Client: What surface does this minibinder cover? The target is a DbpA RNA binding domain-containing protein from a Thermoleophilaceae bacterium.

Target: MAPSEAEAAPETVPEPEPEPEPEPQETRRPRHTKPRRDLDPPASKLVIAAGRAHGVEPADIVSAIVDNSRLDGEDVRNVRVLERFSLVEVPADRAADVVSKVAGSEVRGVKLELEVANR

Starting binder: MSREEEEERFWRNVARRARRAWRRGDRNAKIYIRITGREYTIEEVIEMGAEIFDISEREALNIFERIADR

The predicted pose of the binder on its target:
């Protein structure tokens, strides 16, 4: 005997859907990781005729440039050491001077030969 | 000269040196690159150009193939 109440009315399942609105679609997507301003200084790429096969590591390239020129570490960017050559970016107005002053420097017994790329 | 013109000149010079080996499928051929004074395989030169001009290796390969097949 069960006076079944008409209570099974699931009208209490108010599931409107609290859609956890993931916040605002990110109010501001970070535009970008590298904010370029209109005054971004131009840079030149240098190609170095040595890479991992010669025992060169990124820090070796940075030290050779900073120790032999007037650049500091923040001026030397985007160092990439590949197997048989490497690349690095320096300010364009200093690139020829860097090539001249760093040429012939030794790292781990290997002379670094550098040249401005893109000519 | 614009960056696009420098890039096209780079690939044209490389393709001129590599065209014959490329058409034969010789992937171990070495190409002299004056910037470094050394010889590199075609694959290494494609990687070098990709890094110099900030493009992917796939894009660099496509550019090289287009010019070398001329």
């Amino acid at each position: 005997m069960a006076p079944s109440e008409a209570e099974a009315a699931p009208e209490t399942v108010p599931e409107p859907e609290p859609e956890p609105e993931p916040e605002p679609q990110e109010t501001r997507r970070p535009r970008h990781t590298k904010p370029r301003r209109d005054l971004d200084p131009p840079a030149s790429k240098l190609v170095i005729a040595a890479g991992r096969a010669h025992g060169v590591e990124p820090a070796d390239i940075v030290s050779a440039i900073v120790d032999n020129s007037r650049l500091d570490g923040e001026d030397v960017r985007n160092v990439r050491v590949l197997e048989r050559f490497s690349l690095v970016e320096v300010p364009a107005d200093r690139a020829a001077d860097v090539v001249s002053k760093v040429a012939g420097s030794e790292v781990r017994g290997v002379k670094l030969e550098l040249e401005v790329a893109n000519r | 000269m614009s960056r696009e013109e420098e890039e096209e000149r780079f690939w044209r010079n490389v393709a001129r040196r590599a065209r014959r080996a490329w058409r034969r499928g010789d992937r171990n051929a070495k190409i002299y690159i004056r910037i470094t004074g050394r010889e590199y395989t075609i694959e290494e030169v494609i990687e070098m150009g990709a890094e110099i001009f900030d493009i992917s290796e796939r894009e660099a390969l496509n550019i090289f193939e287009r010019i070398a097949d001329r």

Consultant: It covers strands and adjoining loops, where the target's hydrophobic Val47, Phe85 and Leu87 lie among its charged Lys45, Arg84 and Glu113. All structures and outcomes here are computed predictions, untested by experiment. Each mutant carries swaps in the template, meaning the best binder so far.

Client: Does it bind better with phenylalanine in place of Ile35, leucine in place of Glu44 and tyrosine in place of Phe53?

Consultant: No, predicted binding is far worse, with no reliable pose. Ile35 rests on target Val47 and Glu115, and Glu44 pairs with target Arg84. Crowding the first site or losing that salt bridge could be responsible.

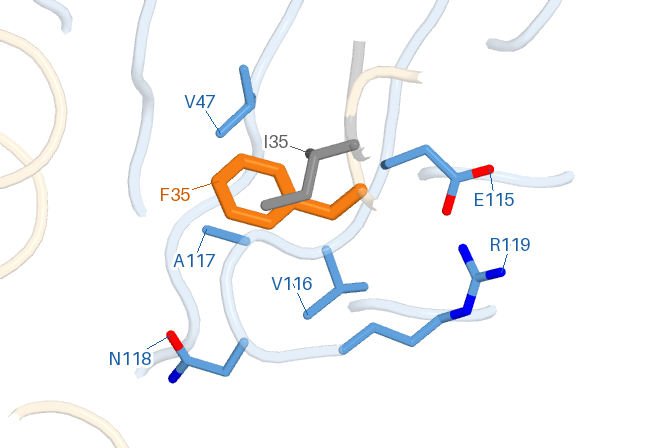
Phenylalanine (orange) in place of Ile35 (gray), with target residues including Val47 and Glu115 in blue. Only one of the repeated predictions is pictured each time, with dashes for its possible hydrogen bonds; only those that persist from model to model count as bonds in the text.

Client: Will glutamate in place of Lys30, tryptophan in place of Glu39, arginine in place of Glu47 and phenylalanine in place of Glu51 engage the target more strongly?

Consultant: Yes, more strongly in the model, making this the template. Glu30 turns a like-charge encounter with target Arg84 into a salt bridge. Phe51 gives up a salt bridge to target Arg80 but spreads across target Lys45, Arg80, Leu87, Val88 and Glu89. Trp39 keeps the backbone hydrogen bond to target Arg84, and Arg47 still meets target Leu82. Charge matching and broader packing may both help.

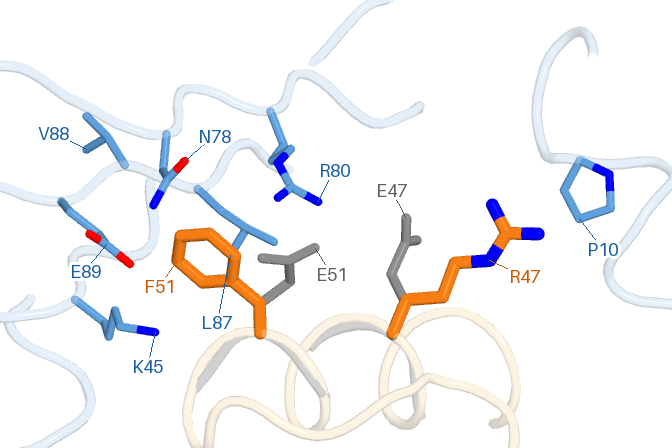
Phenylalanine in place of Glu51 and arginine in place of Glu47, with target Lys45, Arg80 and Leu87.

Client: Would phenylalanine in place of both Glu30 and Arg47, methionine in place of Tyr40 and serine in place of Asp54 outcompete the template?

Consultant: No, it is expected to lose badly. No dependable complex emerges, perhaps because salt bridges to target Arg84 and Lys45 go, along with the ring against target Phe85.

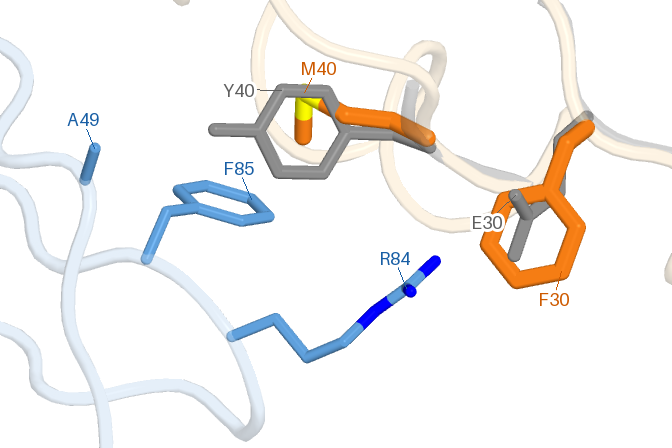
Methionine in place of Tyr40 and phenylalanine in place of Glu30, with target Arg84 and Phe85.

Client: Is binding impaired by alanine in place of Glu6, leucine in place of Ile35 and aspartate in place of Glu44?

Consultant: No, predicted binding is preserved, and the template stays. Leu35 adds contact with target Glu115, while the shorter Asp44 loses the bridge to target Arg84. These may cancel.

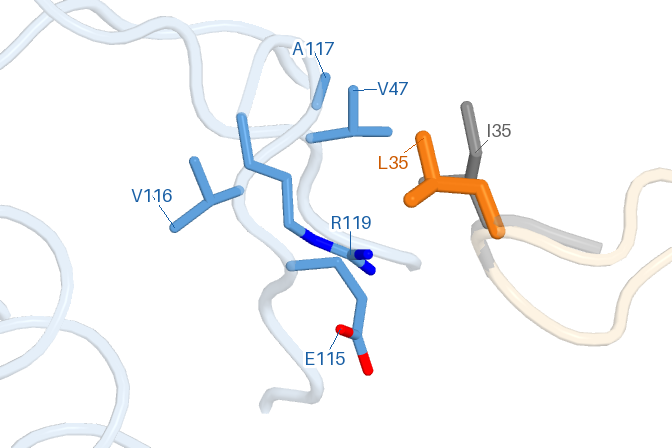
Leucine in place of Ile35, with target Val47, Glu115 and Ala117.

Client: Is it an improvement to put lysine in place of Glu44, leucine in place of Ile52, asparagine in place of Asp54 and serine in place of Arg58?

Consultant: No, it's a large predicted step backward, without convincing docking. Lys44 probably repels target Arg84, and neutral Asn54 cannot keep the salt bridge to target Lys45.

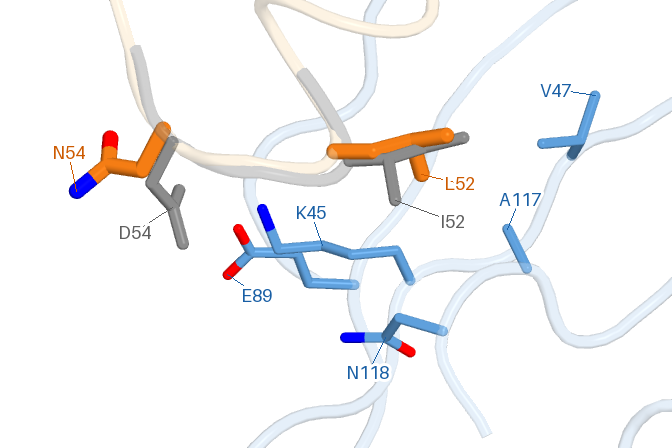
Leucine in place of Ile52 and asparagine in place of Asp54, with target Lys45 and Ala117.

Client: Is leucine in place of Glu30, Ile35 and Arg47 tolerated without loss of affinity?

Consultant: No, computed affinity falls. Leu35 adds target Glu115, Leu47 keeps target Leu82, and binder Glu57 gains a bridge to target Arg80. Apparently that cannot offset losing Glu30's pairing with target Arg84.

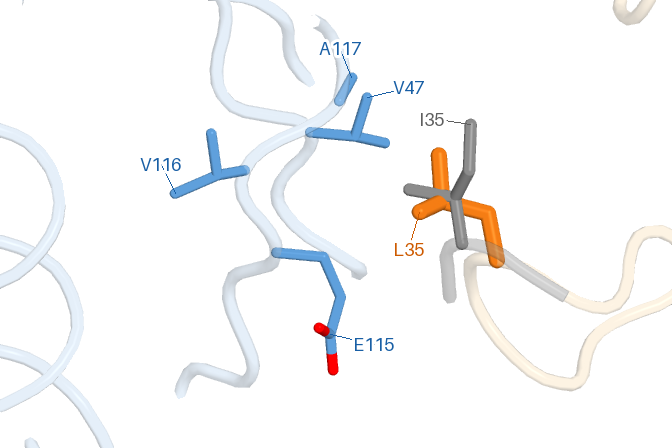
Leucine in place of Ile35, with target Val47 and Glu115.

Client: Does binding improve with lysine in place of Glu44, glutamine in place of Arg47 and valine in place of Ile52?

Consultant: No, modelled binding is far worse, and the placement is uncertain. Lysine again puts positive charge where target Arg84 had an acidic partner, and the smaller valine may loosen packing against target Ala117.

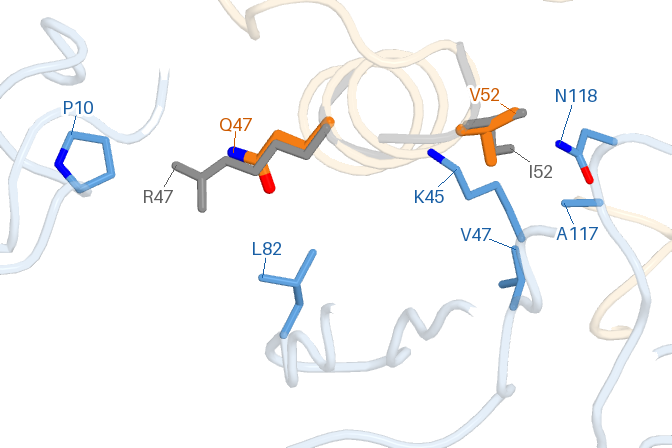
Valine in place of Ile52 and glutamine in place of Arg47, with target Leu82 and Ala117.

Client: Will phenylalanine in place of Arg3, valine in place of Arg47 and isoleucine in place of Phe51 grip more strongly?

Consultant: No, far less strongly by prediction, with no trustworthy pose. Branched isoleucine probably cannot reproduce the flat ring's spread around target Leu87, though the accompanying swaps may contribute.

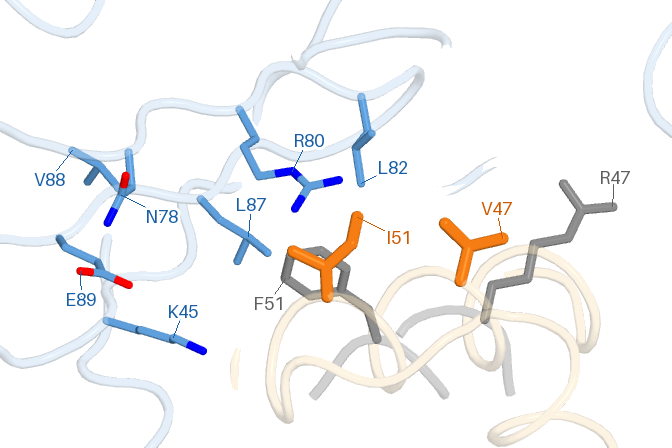
Isoleucine in place of Phe51 and valine in place of Arg47, with target Leu82 and Leu87.

Client: Would glutamine in place of Met1, methionine in place of Glu7 and leucine in place of Ile35 outcompete the template?

Consultant: Yes, the prediction suggests so, and this becomes the template. Leu35 keeps target Val47 and Ala117 and adds Glu115, while binder positions 1 and 7 make no lasting contact. Leucine's shape may fit better, but it also appears in the level and weaker mutants above, so the credit is uncertain.

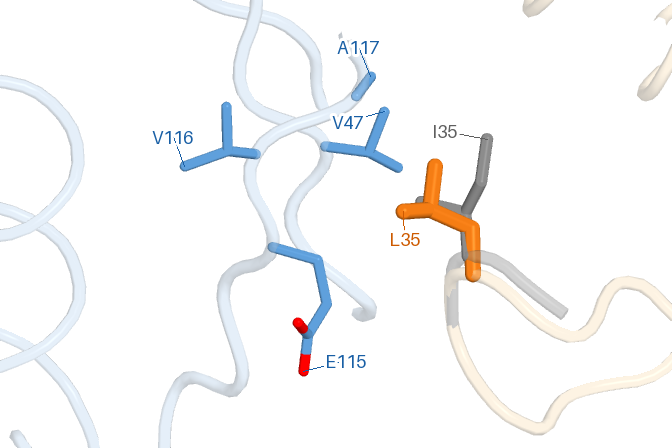
Leucine in place of Ile35, with target Val47, Glu115 and Ala117.

Client: Is binding impaired by tyrosine in place of Leu35, valine in place of Thr36 and tryptophan in place of Tyr40?

Consultant: Yes, impaired in the model. Val36 gains packing and a backbone hydrogen bond to target Glu115, and Trp40 keeps tyrosine's partners. But Tyr35 loses target Val47, which may matter more.

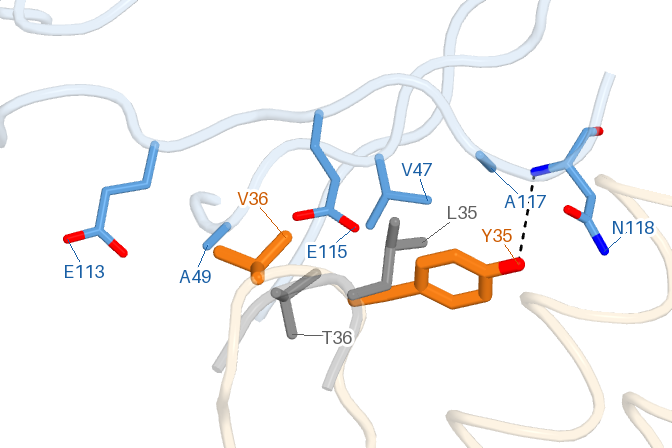
Tyrosine in place of Leu35 and valine in place of Thr36, with target Val47 and Glu115.

Client: Is a mutant with tryptophan in place of Glu30, methionine in place of Leu35 and tyrosine in place of Phe51 an improvement?

Consultant: No, it's a big predicted setback. Trp30 touches target Arg84 without pairing with its charge. Tyr51 hydrogen-bonds to target Asn78's backbone but leaves target Val88 and Glu89. Met35 keeps leucine's partners, making it a less likely cause.

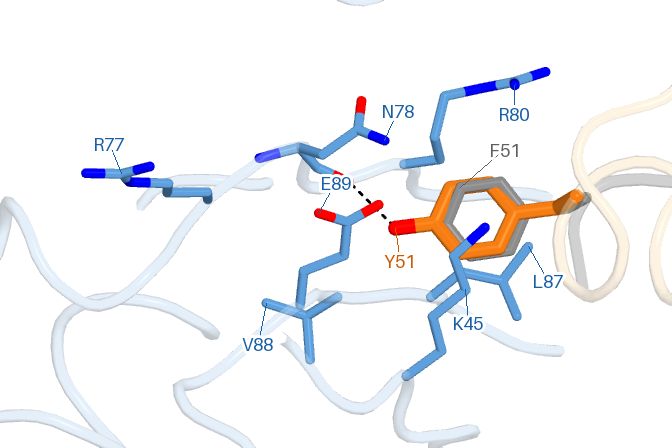
Tyrosine in place of Phe51, with target Asn78, Val88 and Glu89.

Client: Are aspartate in place of Glu6, lysine in place of Thr36 and serine in place of Thr41 tolerated?

Consultant: No, much of the predicted affinity is lost. Position 36 trades packing against target Val47 for a salt bridge to target Glu115, and binder Leu35 loses its contacts. The new charge pair seems a poor exchange for that packing.

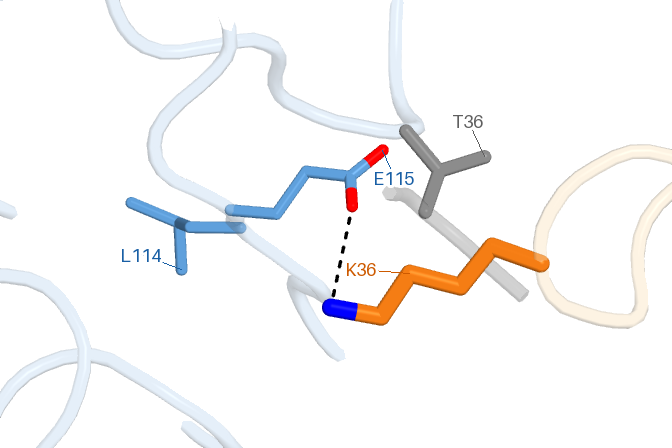
Lysine in place of Thr36, with target Leu114 and Glu115.

Client: Does it bind better with serine in place of Glu44, tryptophan in place of Phe51 and leucine in place of Ile52?

Consultant: No, it is expected to bind far worse, and no clear pose forms. Serine removes a bridge to target Arg84, and tryptophan may be too bulky beside target Leu87.

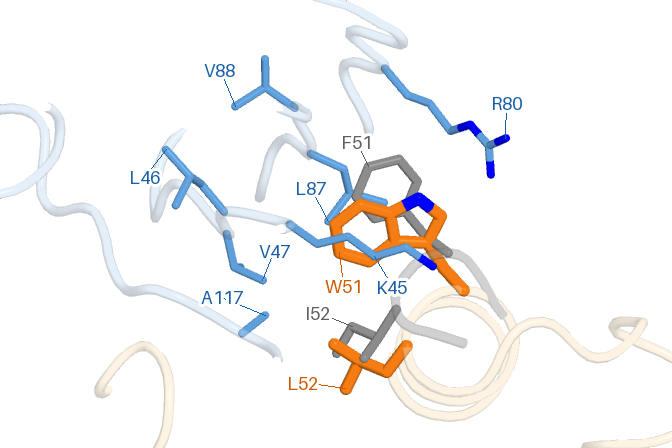
Tryptophan in place of Phe51 and leucine in place of Ile52, with target Leu87 and Ala117.

Client: Will valine in place of both Ile33 and Ala68, with glutamine in place of Arg70, engage the target more strongly?

Consultant: Yes, more strongly as modelled, so this becomes the template. None of these positions holds a target contact before or after, so the contacts don't explain the gain.

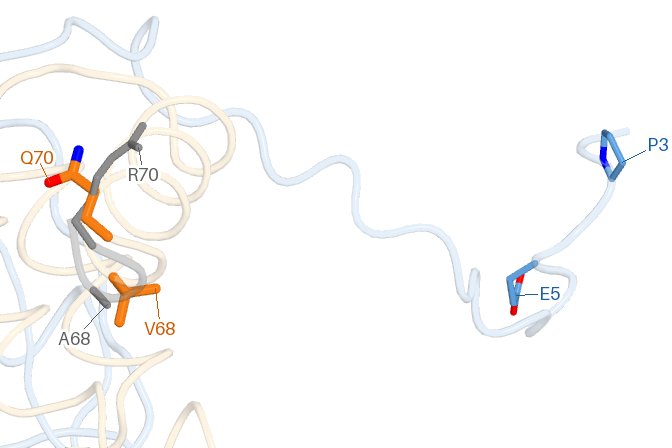
Glutamine in place of Arg70 and valine in place of Ala68, with target Pro3 and Glu5.

Client: Would leucine in place of Arg38, glutamine in place of Tyr40 and serine in place of Ile52 outcompete the template?

Consultant: No, it is predicted to lose heavily, with no credible docking. Likely costs are Arg38's bridge to target Glu113, the ring against target Arg84 and Phe85, and hydrophobic contact with target Ala117.

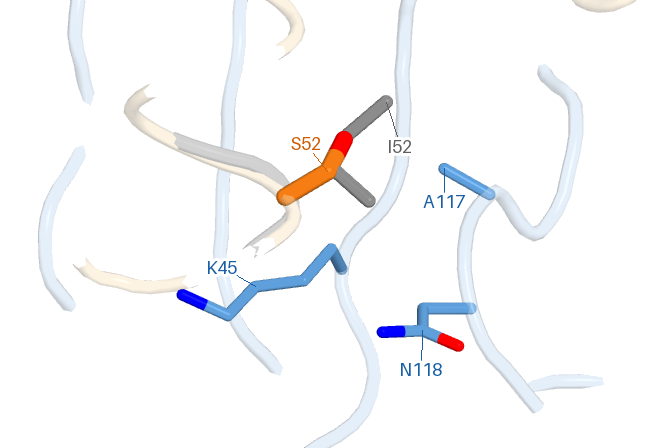
Serine in place of Ile52, with target Ala117 and Asn118.

Client: Is binding impaired by phenylalanine in place of Glu6, leucine in place of Met48 and serine in place of Ile52?

Consultant: Yes, severely in the prediction, which finds no reliable arrangement. Flexible Met48 spans target Val47 and Phe85, which leucine may not manage, and small, polar serine probably covers target Ala117 poorly.

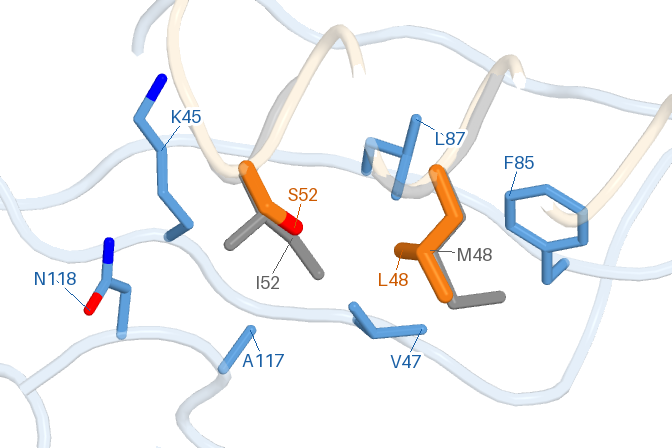
Leucine in place of Met48 and serine in place of Ile52, with target Val47, Phe85 and Ala117.

Client: Is it an improvement to put alanine in place of both Glu6 and Val45, aspartate in place of Glu44 and leucine in place of Phe64?

Consultant: No, it's a long step backward in the model. Asp44 and Tyr40 lose target Arg84, and Leu35 loses target Val47 and Glu115. Ala6 and Asp44 also occur in the level mutant, so shrinking positions 45 and 64, away from the interface, may disturb the supporting fold.

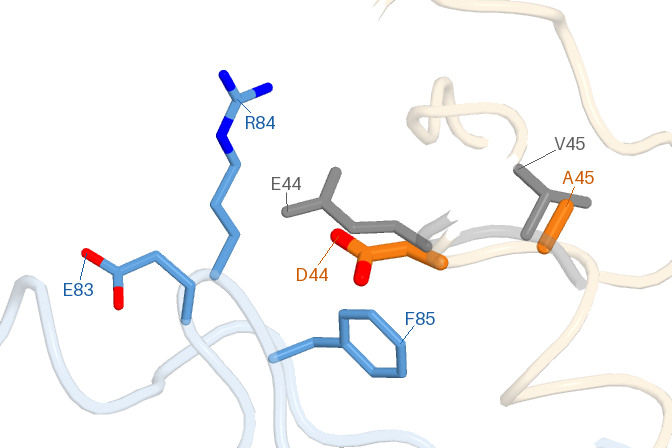
Aspartate in place of Glu44 and alanine in place of Val45, with target Arg84 and Phe85.

Client: Are tryptophan in place of both Leu35 and Met48, and valine in place of Glu44, tolerated?

Consultant: No, computed affinity drops sharply, leaving no convincing pose. The large rings may crowd target Val47, and valine cannot bridge to target Arg84.

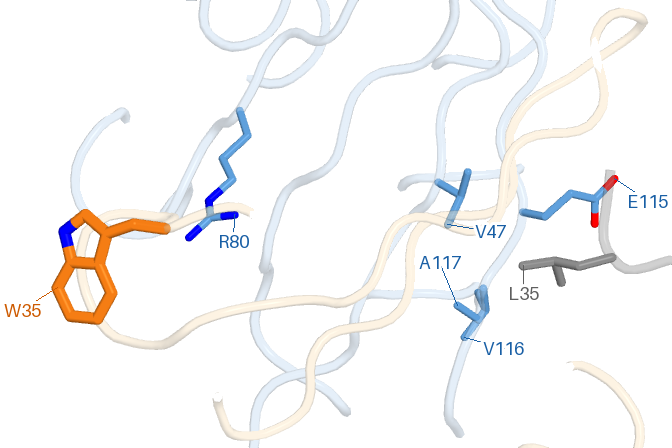
Tryptophan in place of Leu35, with target Val47, Glu115 and Ala117.

Client: Which design comes out best?

Consultant: The template carrying Gln1, Met7, Glu30, Val33, Leu35, Trp39, Arg47, Phe51, Val68 and Gln70. It is predicted to bind far better than the start, with a confidently modelled interface.

Final binder: QSREEEMERFWRNVARRARRAWRRGDRNAEIYVRLTGRWYTIEEVIRMGAFIFDISEREALNIFERIVDQ

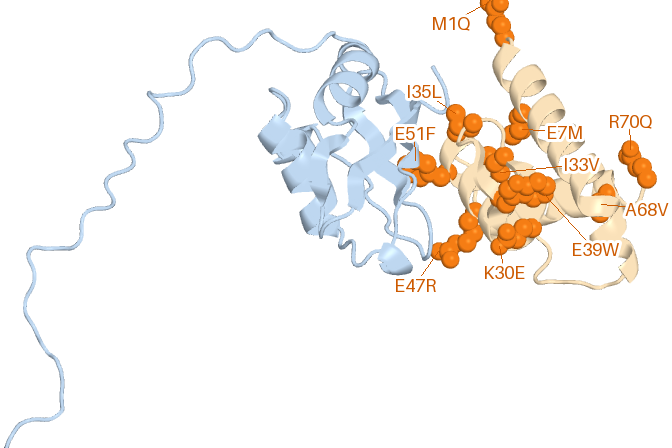
The final complex, with the target pale blue, the binder pale orange and side chains that differ from the start as orange spheres.

Client: What does this target want from a binder?

Consultant: The predictions favor hydrophobic packing bordered by matched charges. Around target Arg84 and Phe85, that means glutamates at binder positions 30 and 44, an aromatic ring at 40 and a backbone hydrogen bond from 39. Binder Leu35 and Met48 cover target Val47, Phe51 lies across target Leu87 and its neighbors, and Ile52 meets target Ala117. Binder Arg38 and Asp54 pair with target Glu113 and Lys45, respectively.

Because the swaps come in groups, each preference is an inference. The predictions disfavor positive or neutral replacements for the glutamates beside target Arg84, aromatic rings at binder position 35, lysine at 36, and departures from Met48, Phe51 and Ile52. They also argue against gaining a polar contact at the expense of existing packing.